Interviewer: What is the target?

Designer: A phosphohistidine phosphatase from Bacteroidota, possibly just one domain of the protein. The site is a pocket lined with histidines and arginines, with aromatic and charged side chains around its rim.

Interviewer: The binder is an 84-residue minibinder, and these are the starting sequences.

Target: MVASNKTKQLFIIRHAKSSWDSPTIKDFDRPLNNRGLNDAPEMGRRLFERKINPDFIIASEANRAKTTAMLIAKEINFPIEKINFSKETYHSSVREMIKLINQIDNEYSTVFLFGHNPTFTELAEYLCDDAYGTLPTCGIVGIELTVDSWQYVSASCGKEIYFDYPKKG

Binder: NVDEAADIAQRIHDSLAANESAAELRELLRAMRAERRARGGGGTSLADIVSRFLISLLQDYLSMLRDLAGDDSEDDDDYFHHHQ

The predicted pose of the binder on its target:
Amino acid sequence: MVASNKTKQLFIIRHAKSSWDSPTIKDFDRPLNNRGLNDAPEMGRRLFERKINPDFIIASEANRAKTTAMLIAKEINFPIEKINFSKETYHSSVREMIKLINQIDNEYSTVFLFGHNPTFTELAEYLCDDAYGTLPTCGIVGIELTVDSWQYVSASCGKEIYFDYPKKG
Amino acid sequence: NVDEAADIAQRIHDSLAANESAAELRELLRAMRAERRARGGGGTSLADIVSRFLISLLQDYLSMLRDLAGDDSEDDDDYFHHHQ
């Protein structure tokens, strides 16, 4: 099998704004609010216009992250049935996220990863060796990784190539 | 485990939201974030997992309060490094 020689790109996407309307709902099940339902498709449209297309998507199973991933996937014409939903992206540590990233098949060159702060902010800082403050809701950090295989993704191996969030543009 | 940590963090968050002002929550959140950065991020202990959930809950909650107040600023105070 011919191994992919393309550069690896990882887009880290924090879920859109969530609802606080129901005080009894568990965190895992908390849905997007109206702002989040509008922001996620808008960010998807921006990705589509910029020709940013993944060949693999990993998303947290938590309602707000799952819904964000599905809304963005719709706008970029990525089949929602191909989204890889994972419990490992639900508030895991940076180390656990790196282990998940190291398992990505090398045939994939551009991967979207949907999840939660603080881990996703910390992951971006870990890969880019930079300070991001806090990644905003539905914020997107695109990272070009200076490795030829996902198994070698580690500290400071990336450079930010894209950053966007609902209010930025 | 993750479910237990989420339940603990939710109970702490609910108590804080009921008893503390937005300003007090922002100060607490700032202190918690600084502590995590000083430690170098996440571990796998129950306390570490609870910390991750609680920070997430507080950030989401304060973002909602900001929207209700009509504040046009986005969710965070520290975006300056993304534009260097």
């Amino acid at each position: 099998m011919v191994a992919s020689n393309k550069t690896k790109q990882l887009f880290i996407i924090r879920h859109a704004k969530s609802s606080w309307d129901s005080p009894t709902i568990k965190d895992f099940d908390r849905p997007l609010n109206n702002r989040g339902l509008n922001d996620a498709p808008e960010m998807g449209r921006r990705l589509f216009e910029r020709k940013i297309n993944p060949d693999f998507i990993i998303a947290s199973e938590a309602n707000r992250a799952k819904t964000t991933a599905m809304l963005i996937a719709k706008e970029i014409n990525f089949p929602i049935e191909k989204i890889n939903f994972s419990k490992e992206t639900y508030h895991s540590s940076v180390r656990e996220m790196i282990k998940l990233i190291n398992q990505i098949d090398n045939e994939y060159s551009t991967v979207f990863l949907f999840g939660h702060n603080p881990t996703f902010t910390e992951l971006a800082e870990y890969l880019c060796d930079d300070a991001y403050g806090t990644l905003p809701t539905c914020g997107i950090v695109g990272i070009e990784l200076t490795v030829d295989s996902w198994q070698y993704v580690s500290a400071s191996c990336g450079k930010e190539i894209y950053f966007d969030y609902p209010k930025k543009g | 485990n993750v479910d237990e940590a989420a339940d603990i963090a939710q109970r702490i968050h609910d108590s804080l939201a009921a008893n503390e002002s937005a300003a007090e929550l922002r100060e607490l959140l700032r202190a918690m974030r600084a502590e995590r950065r000083a430690r170098g991020g996440g571990g796998t202990s129950l306390a570490d997992i609870v910390s991750r959930f609680l920070i997430s809950l507080l950030q989401d909650y304060l973002s909602m309060l900001r929207d209700l107040a009509g504040d046009d600023s986005e969710d965070d105070d520290d975006y300056f490094h993304h534009h260097q």

How much of this is known?

Designer: All structures and effects on binding are computed, so they are plausible guesses rather than measurements. Each candidate is compared with the parent sequence, the best design up to that point.

Interviewer: Take Asp14Tyr, in the binder's first helix, where the aspartate has no lasting contact with the target.

Designer: Predicted binding is about the same, so Asp14 stays. The tyrosine rests against target Pro23, and binder Gln10 reaches target Ile25, Lys26 and Asp27. Contacts lost at binder Glu74 and Tyr79 may offset those gains.

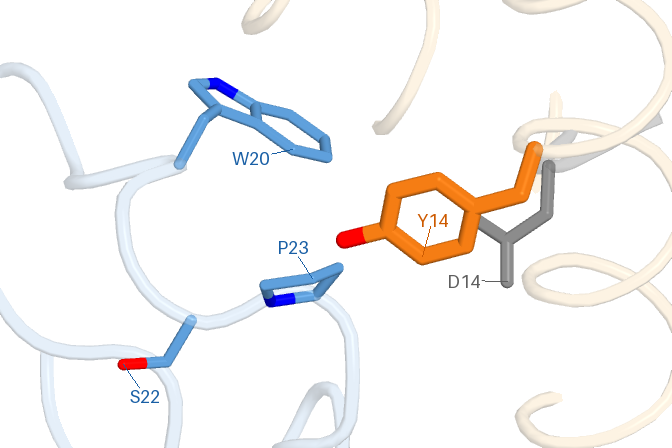
Asp14Tyr near target Trp20, Ser22 and Pro23, with the old side chain gray, the new one orange and target residues blue. Each close-up shows one of several predicted models, with close polar atoms joined by dashes; the text counts only contacts that most of the models share.

Interviewer: What about Phe53Leu in helix 3? The phenylalanine lies against target Tyr90 and His91.

Designer: It is expected to bind about as well, and is not kept. Leucine touches the same residues, which suggests an aromatic ring is dispensable here.

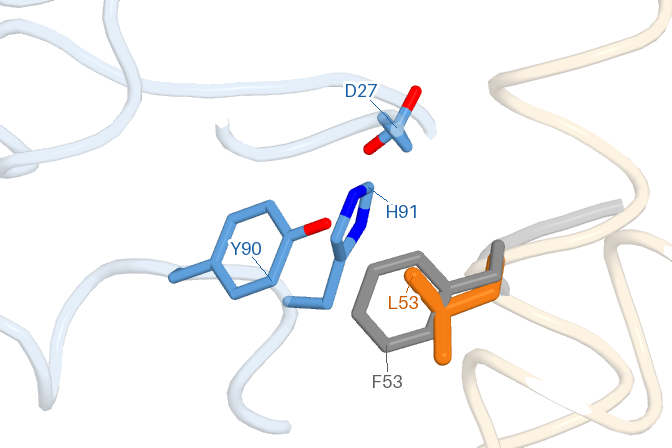
Phe53Leu with target Asp27, Tyr90 and His91.

Interviewer: Ser56Asn comes with Glu74Asp. Ser56, in helix 3, hydrogen-bonds to the backbone of target Asn117, while Glu74, in helix 4, touches target Tyr165 and Lys167.

Designer: This candidate is a poorer predicted binder and is dropped. Asn56 keeps the backbone bond and adds contacts with target Arg64 and His91, but the shorter Asp74 loses touch with the target. That loss could be responsible, though the two effects cannot be separated.

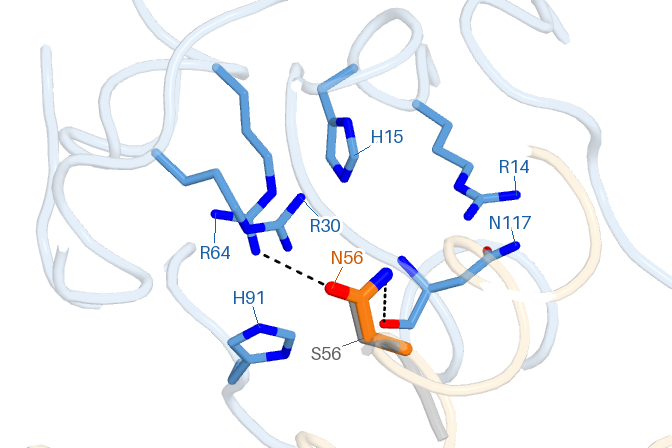
Ser56Asn among target Arg14, His15, Arg64, His91 and Asn117.

Interviewer: And Ser56Glu with Gln59Glu? Both original side chains, on helix 3, hydrogen-bond to target Asn117.

Designer: Together they are predicted to stabilize the complex, and this becomes the parent sequence. Glu56 forms a salt bridge with target Arg64 and hydrogen bonds with His15, His91 and His116, despite approaching the like-charged Asp27. Glu59 keeps its bond to target Asn117 and pairs with Arg14. A pocket suited to phosphate plausibly welcomes carboxylates, but the credit belongs to the pair.

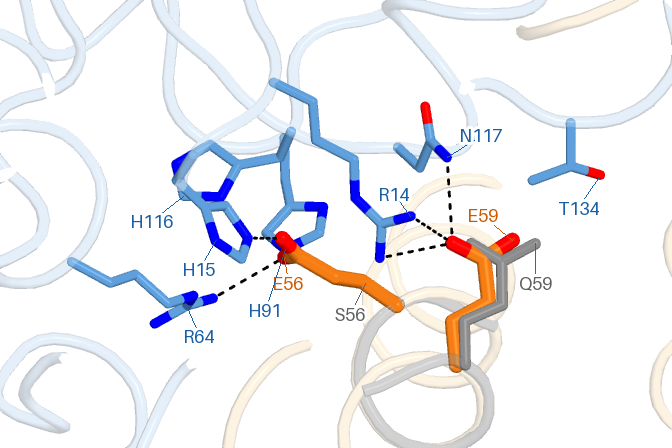
Ser56Glu and Gln59Glu with target Arg14, His15, Arg64, His91, His116 and Asn117.

Interviewer: How does Asp14Tyr fare in this parent sequence, where Asp14 still has no regular partner?

Designer: Predicted binding hardly moves, and it is left out. Tyr14 touches target Trp20 and Pro23 and hydrogen-bonds to the proline's backbone. Binder Gln10 again gains contacts while Tyr79 loses some, perhaps an even trade.

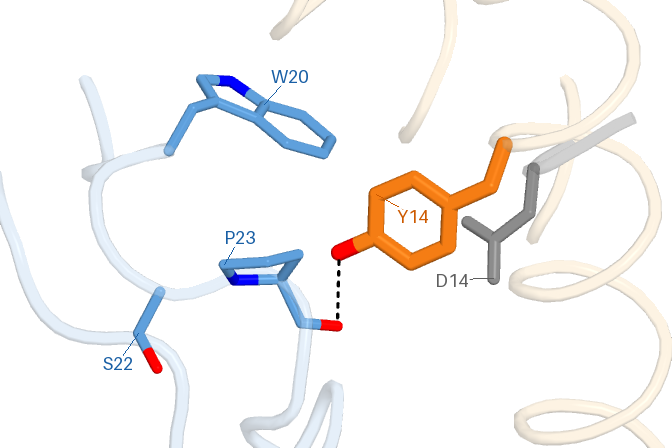
Asp14Tyr beside target Trp20, Ser22 and Pro23.

Interviewer: Consider Asp60Ile with Asp77Asn. Asp60, in helix 3, forms salt bridges with target Arg14 and Arg30 and contacts Trp20. Asp77, in helix 4, only grazes target Gly133 and Thr134.

Designer: The pair is predicted to destabilize the complex severely and is discarded. There is no reliable binding arrangement from which to read contacts. I suspect the hydrophobic isoleucine, which cannot balance the arginines' charge, although Asp77Asn may contribute.

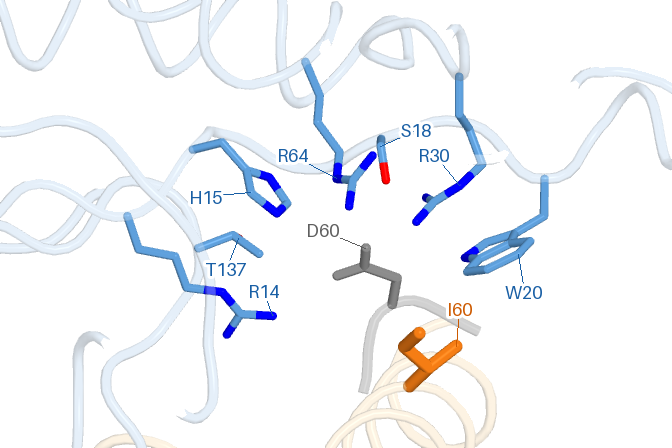
Asp60Ile with target Arg14, Trp20, Arg30 and Arg64.

Interviewer: What does Glu56Asn do alone? The glutamate engages target Arg64, His15, His91 and His116.

Designer: It gives what is expected to be a weaker binder, so Glu56 stays. Asparagine hydrogen-bonds to target Arg64 and touches His91, but loses the salt bridge and the other histidines. The position seems to need glutamate's charge, its reach, or both.

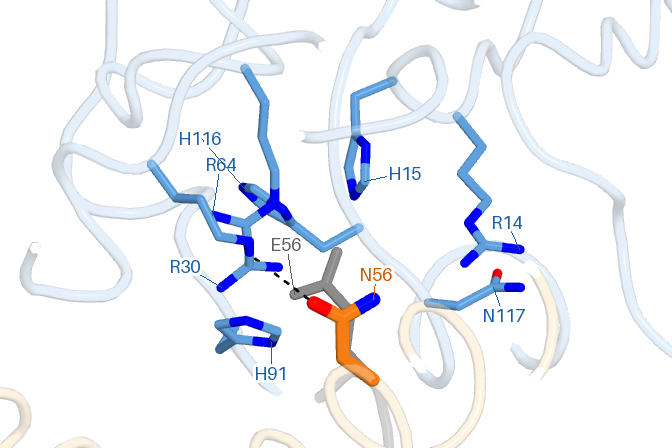
Glu56Asn among target His15, Arg64, His91 and His116.

Interviewer: Now Asp60Ala with His82Ala. Asp60 pairs with target Arg14 and Arg30 beside Trp20. His82, in the binder's tail, touches target Tyr132 and hydrogen-bonds to Glu160.

Designer: That candidate is predicted to bind worse and is set aside. Ala60 retains only contact with target Trp20, Ala82 has no lasting partner, and binder Glu56 slips away from target His116. Losing the salt bridges is a likely cost, but the tail substitution could matter too.

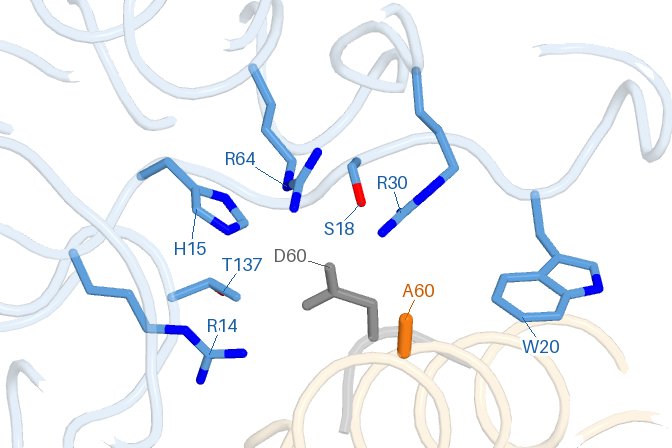
Asp60Ala with target Arg14, Trp20, Arg30 and Arg64.

Interviewer: Met64, in helix 3, leans on target Trp20. What happens with Met64Phe?

Designer: The predicted stability of the complex is essentially unchanged, and methionine remains. Phenylalanine meets the same tryptophan, apparently covering it about as well.

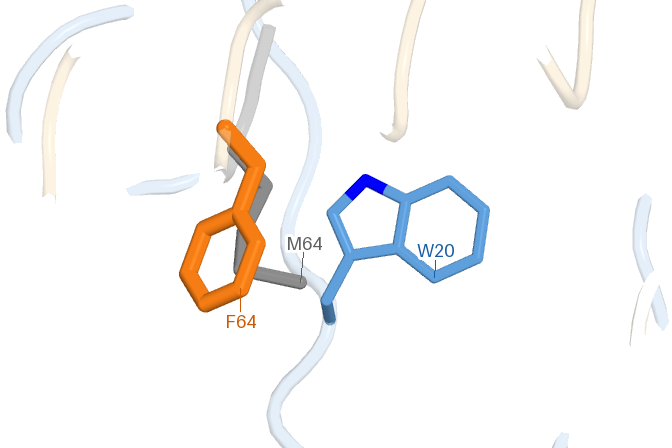
Met64Phe next to target Trp20.

Interviewer: And Asp77Met, where the aspartate just brushes target Gly133 and Thr134?

Designer: It is a comparable predicted binder and is not adopted. Methionine finds no stable contact, and binder Tyr79 loses several. Position 77 appears to contribute little, which fits Asp60Ile being the main problem in the earlier pair.

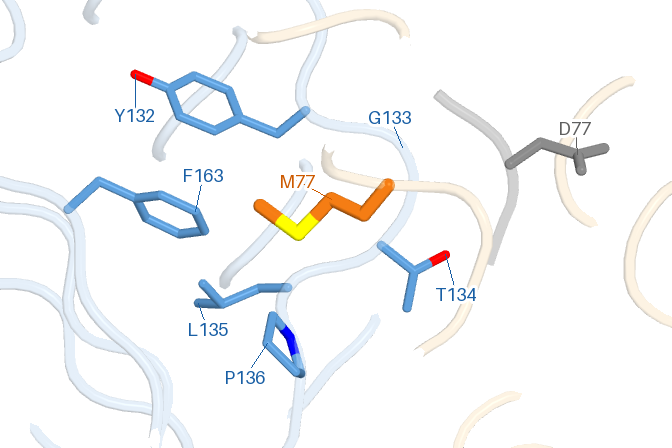
Asp77Met near target Gly133, Thr134 and Leu135, with the old binder overlaid on the new pose.

Interviewer: Asp67, further along helix 3, makes salt bridges with target Lys17 and Arg35. How about Asp67Thr?

Designer: This is predicted to destabilize the complex, so the aspartate stays. Threonine only skims target Lys17. Being neutral, it probably leaves this positive patch without a suitable partner.

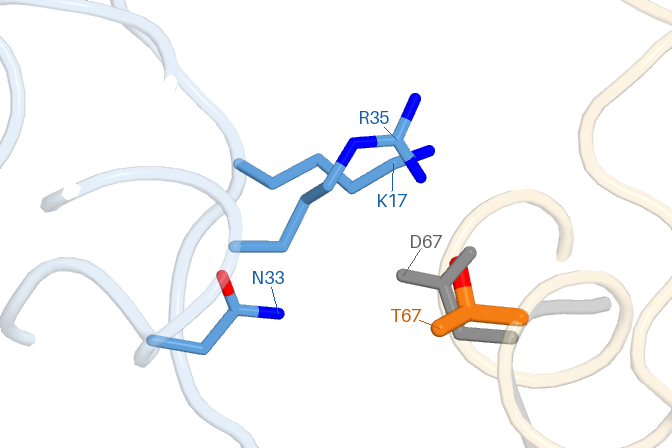
Asp67Thr with target Lys17, Asn33 and Arg35.

Interviewer: What about Asp71Phe, in a binder loop? The aspartate has only marginal contact with target Lys167.

Designer: It is expected to be neither stronger nor weaker, and the parent sequence stands. Phenylalanine makes no lasting contact, presumably because it has no target surface within reach to bury.

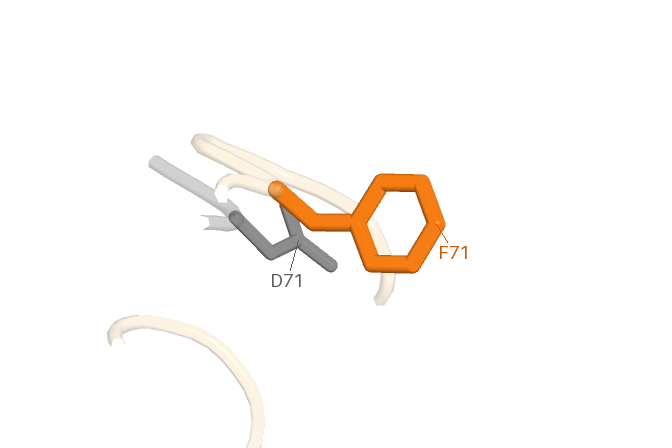
Asp71Phe, with no target residue near enough to be drawn.

Interviewer: Arg36Ser changes helix 2, where the arginine forms a salt bridge with target Glu122.

Designer: The candidate is predicted to bind better and becomes the parent sequence. Serine hydrogen-bonds to the same glutamate, and neighboring binder Arg37 gains close contact with target Glu125. A smaller side chain may let the helix settle more comfortably, and an exposed salt bridge can be worth little.

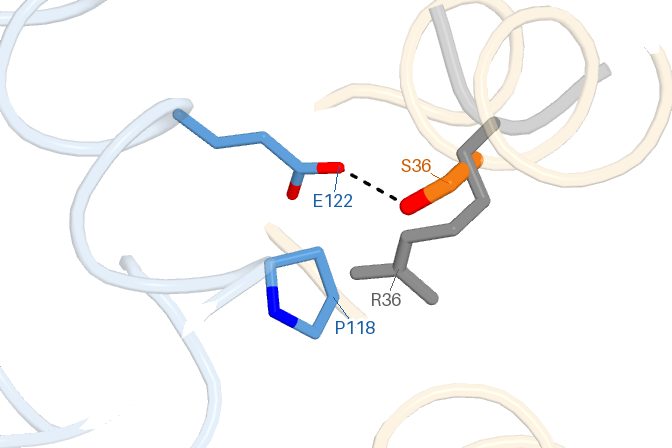
Arg36Ser with target Pro118 and Glu122.

Interviewer: Take Leu57Lys with Tyr79Phe. Leu57, in helix 3, touches target Trp20, and Tyr79, in the tail, lies across target Thr134, Leu135 and Phe163.

Designer: Predicted binding stays level, and neither is carried forward. Lys57 keeps contact with target Trp20 and pairs with Asp27, but approaches the positive Arg30. Phe79 shifts toward target Pro136 and Tyr165. Attraction and repulsion may cancel, or one substitution may mask the other.

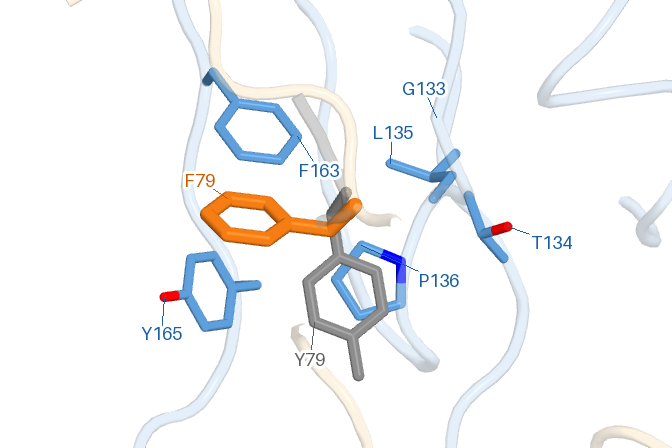
Tyr79Phe with target Thr134, Leu135, Pro136, Phe163 and Tyr165.

Interviewer: And Glu59Leu? The glutamate has a salt bridge to target Arg14 and a hydrogen bond to Asn117.

Designer: It is a far poorer predicted binder, with no dependable placement on the target, so Glu59 stays. Leucine can make neither interaction and would probably cover polar groups without satisfying them. The starting glutamine could at least hydrogen-bond.

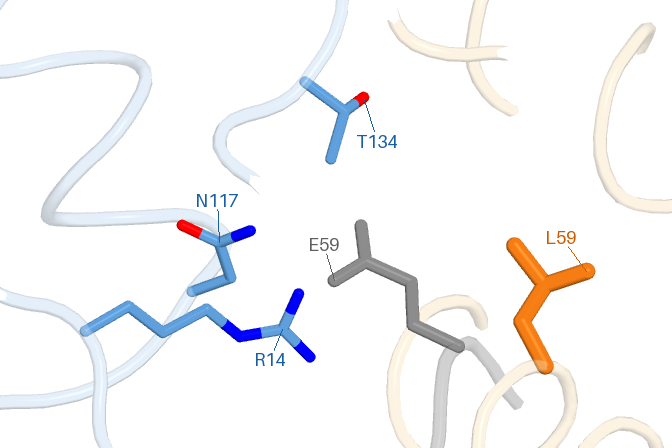
Glu59Leu with target Arg14, Asn117 and Thr134.

Interviewer: What comes of Phe53Val? The ring now touches target Asp27, Tyr90 and His91.

Designer: This is expected to be a stronger binder, and it takes over as the parent sequence. Valine touches only target His91. Binder Glu56 gives up its hydrogen bond to that histidine but gains a salt bridge with target Arg14 and a bond to the Asn117 backbone. Valine may make room for the glutamate to sit better, in a way the larger leucine does not.

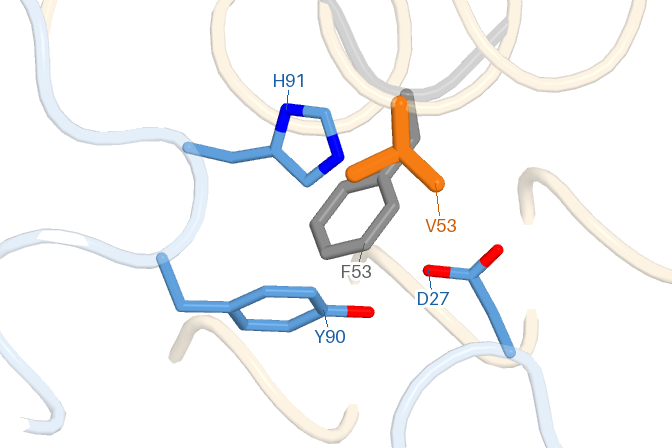
Phe53Val with target Asp27, Tyr90 and His91.

Interviewer: Then Met64Leu, with the methionine still against target Trp20?

Designer: It is predicted to bind worse and is not kept. Leucine also touches the tryptophan, so the contacts do not explain the difference. Perhaps flexible methionine and flat phenylalanine fit the ring better than a branched side chain.

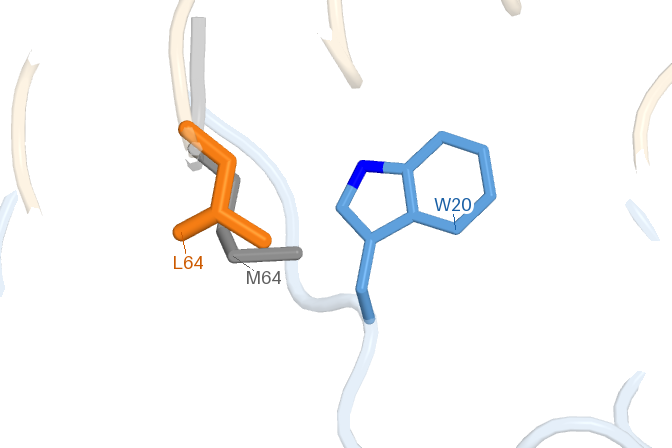
Met64Leu next to target Trp20.

Interviewer: And His83Phe in the tail, where the histidine hydrogen-bonds to target Glu160 and touches Phe163?

Designer: There is no clear change in predicted binding, so histidine stays. Phe83 moves to target Ala131, and binder Phe80 picks up target Thr134. The tail seems able to swap one set of contacts for another.

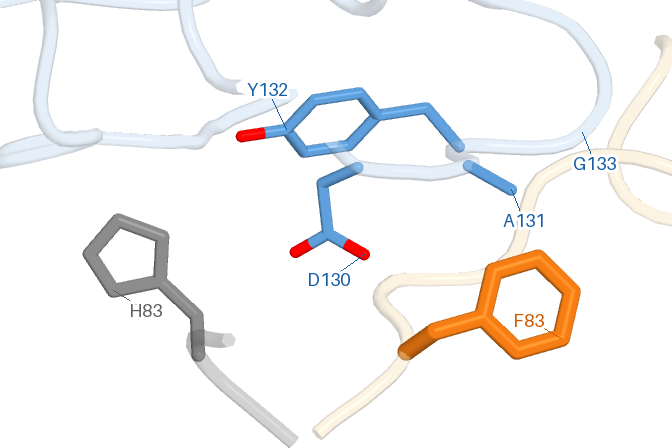
His83Phe near target Asp130, Ala131, Tyr132 and Gly133, with the old binder overlaid on the new pose.

Interviewer: Which design comes out best overall?

Designer: The one carrying Arg36Ser, Phe53Val, Ser56Glu and Gln59Glu. It is predicted to bind far better than the starting design, with a confidently modelled interface.

Final sequence: NVDEAADIAQRIHDSLAANESAAELRELLRAMRAESRARGGGGTSLADIVSRVLIELLEDYLSMLRDLAGDDSEDDDDYFHHHQ

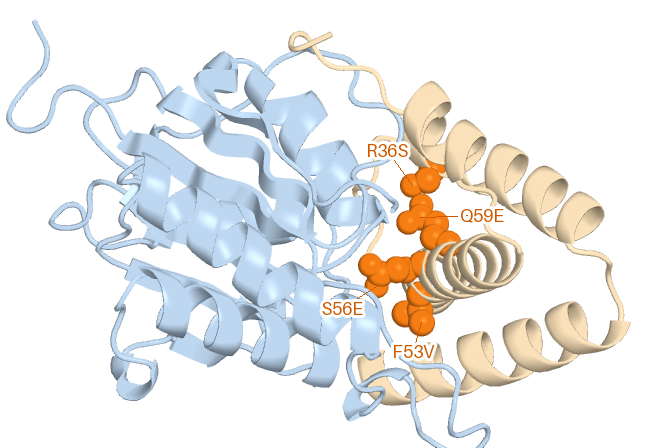
The whole final complex, with the target pale blue, the binder pale orange and the side chains that differ from the start as orange spheres.

Interviewer: So what does this target want from a binder?

Designer: The predictions favor an acidic face on helix 3. Binder Glu56 reaches the target's pocket histidines, Arg14 and Arg64, while Glu59 engages target Arg14 and Asn117. Binder Asp67 pairs with target Lys17 and Arg35. Binder Asp60 meets target Arg14, Arg30 and Arg64, though its importance is inferred only from paired substitutions.

Around those charges, they favor small side chains, valine at binder position 53 and serine at 36, and methionine or phenylalanine at 64 against target Trp20. They argue against neutralizing the acidic positions, especially with large hydrophobic residues, and against leucine at 64. The hydrophobic side chains tried at binder positions 14, 71, 77 and 83 bring no predicted gain.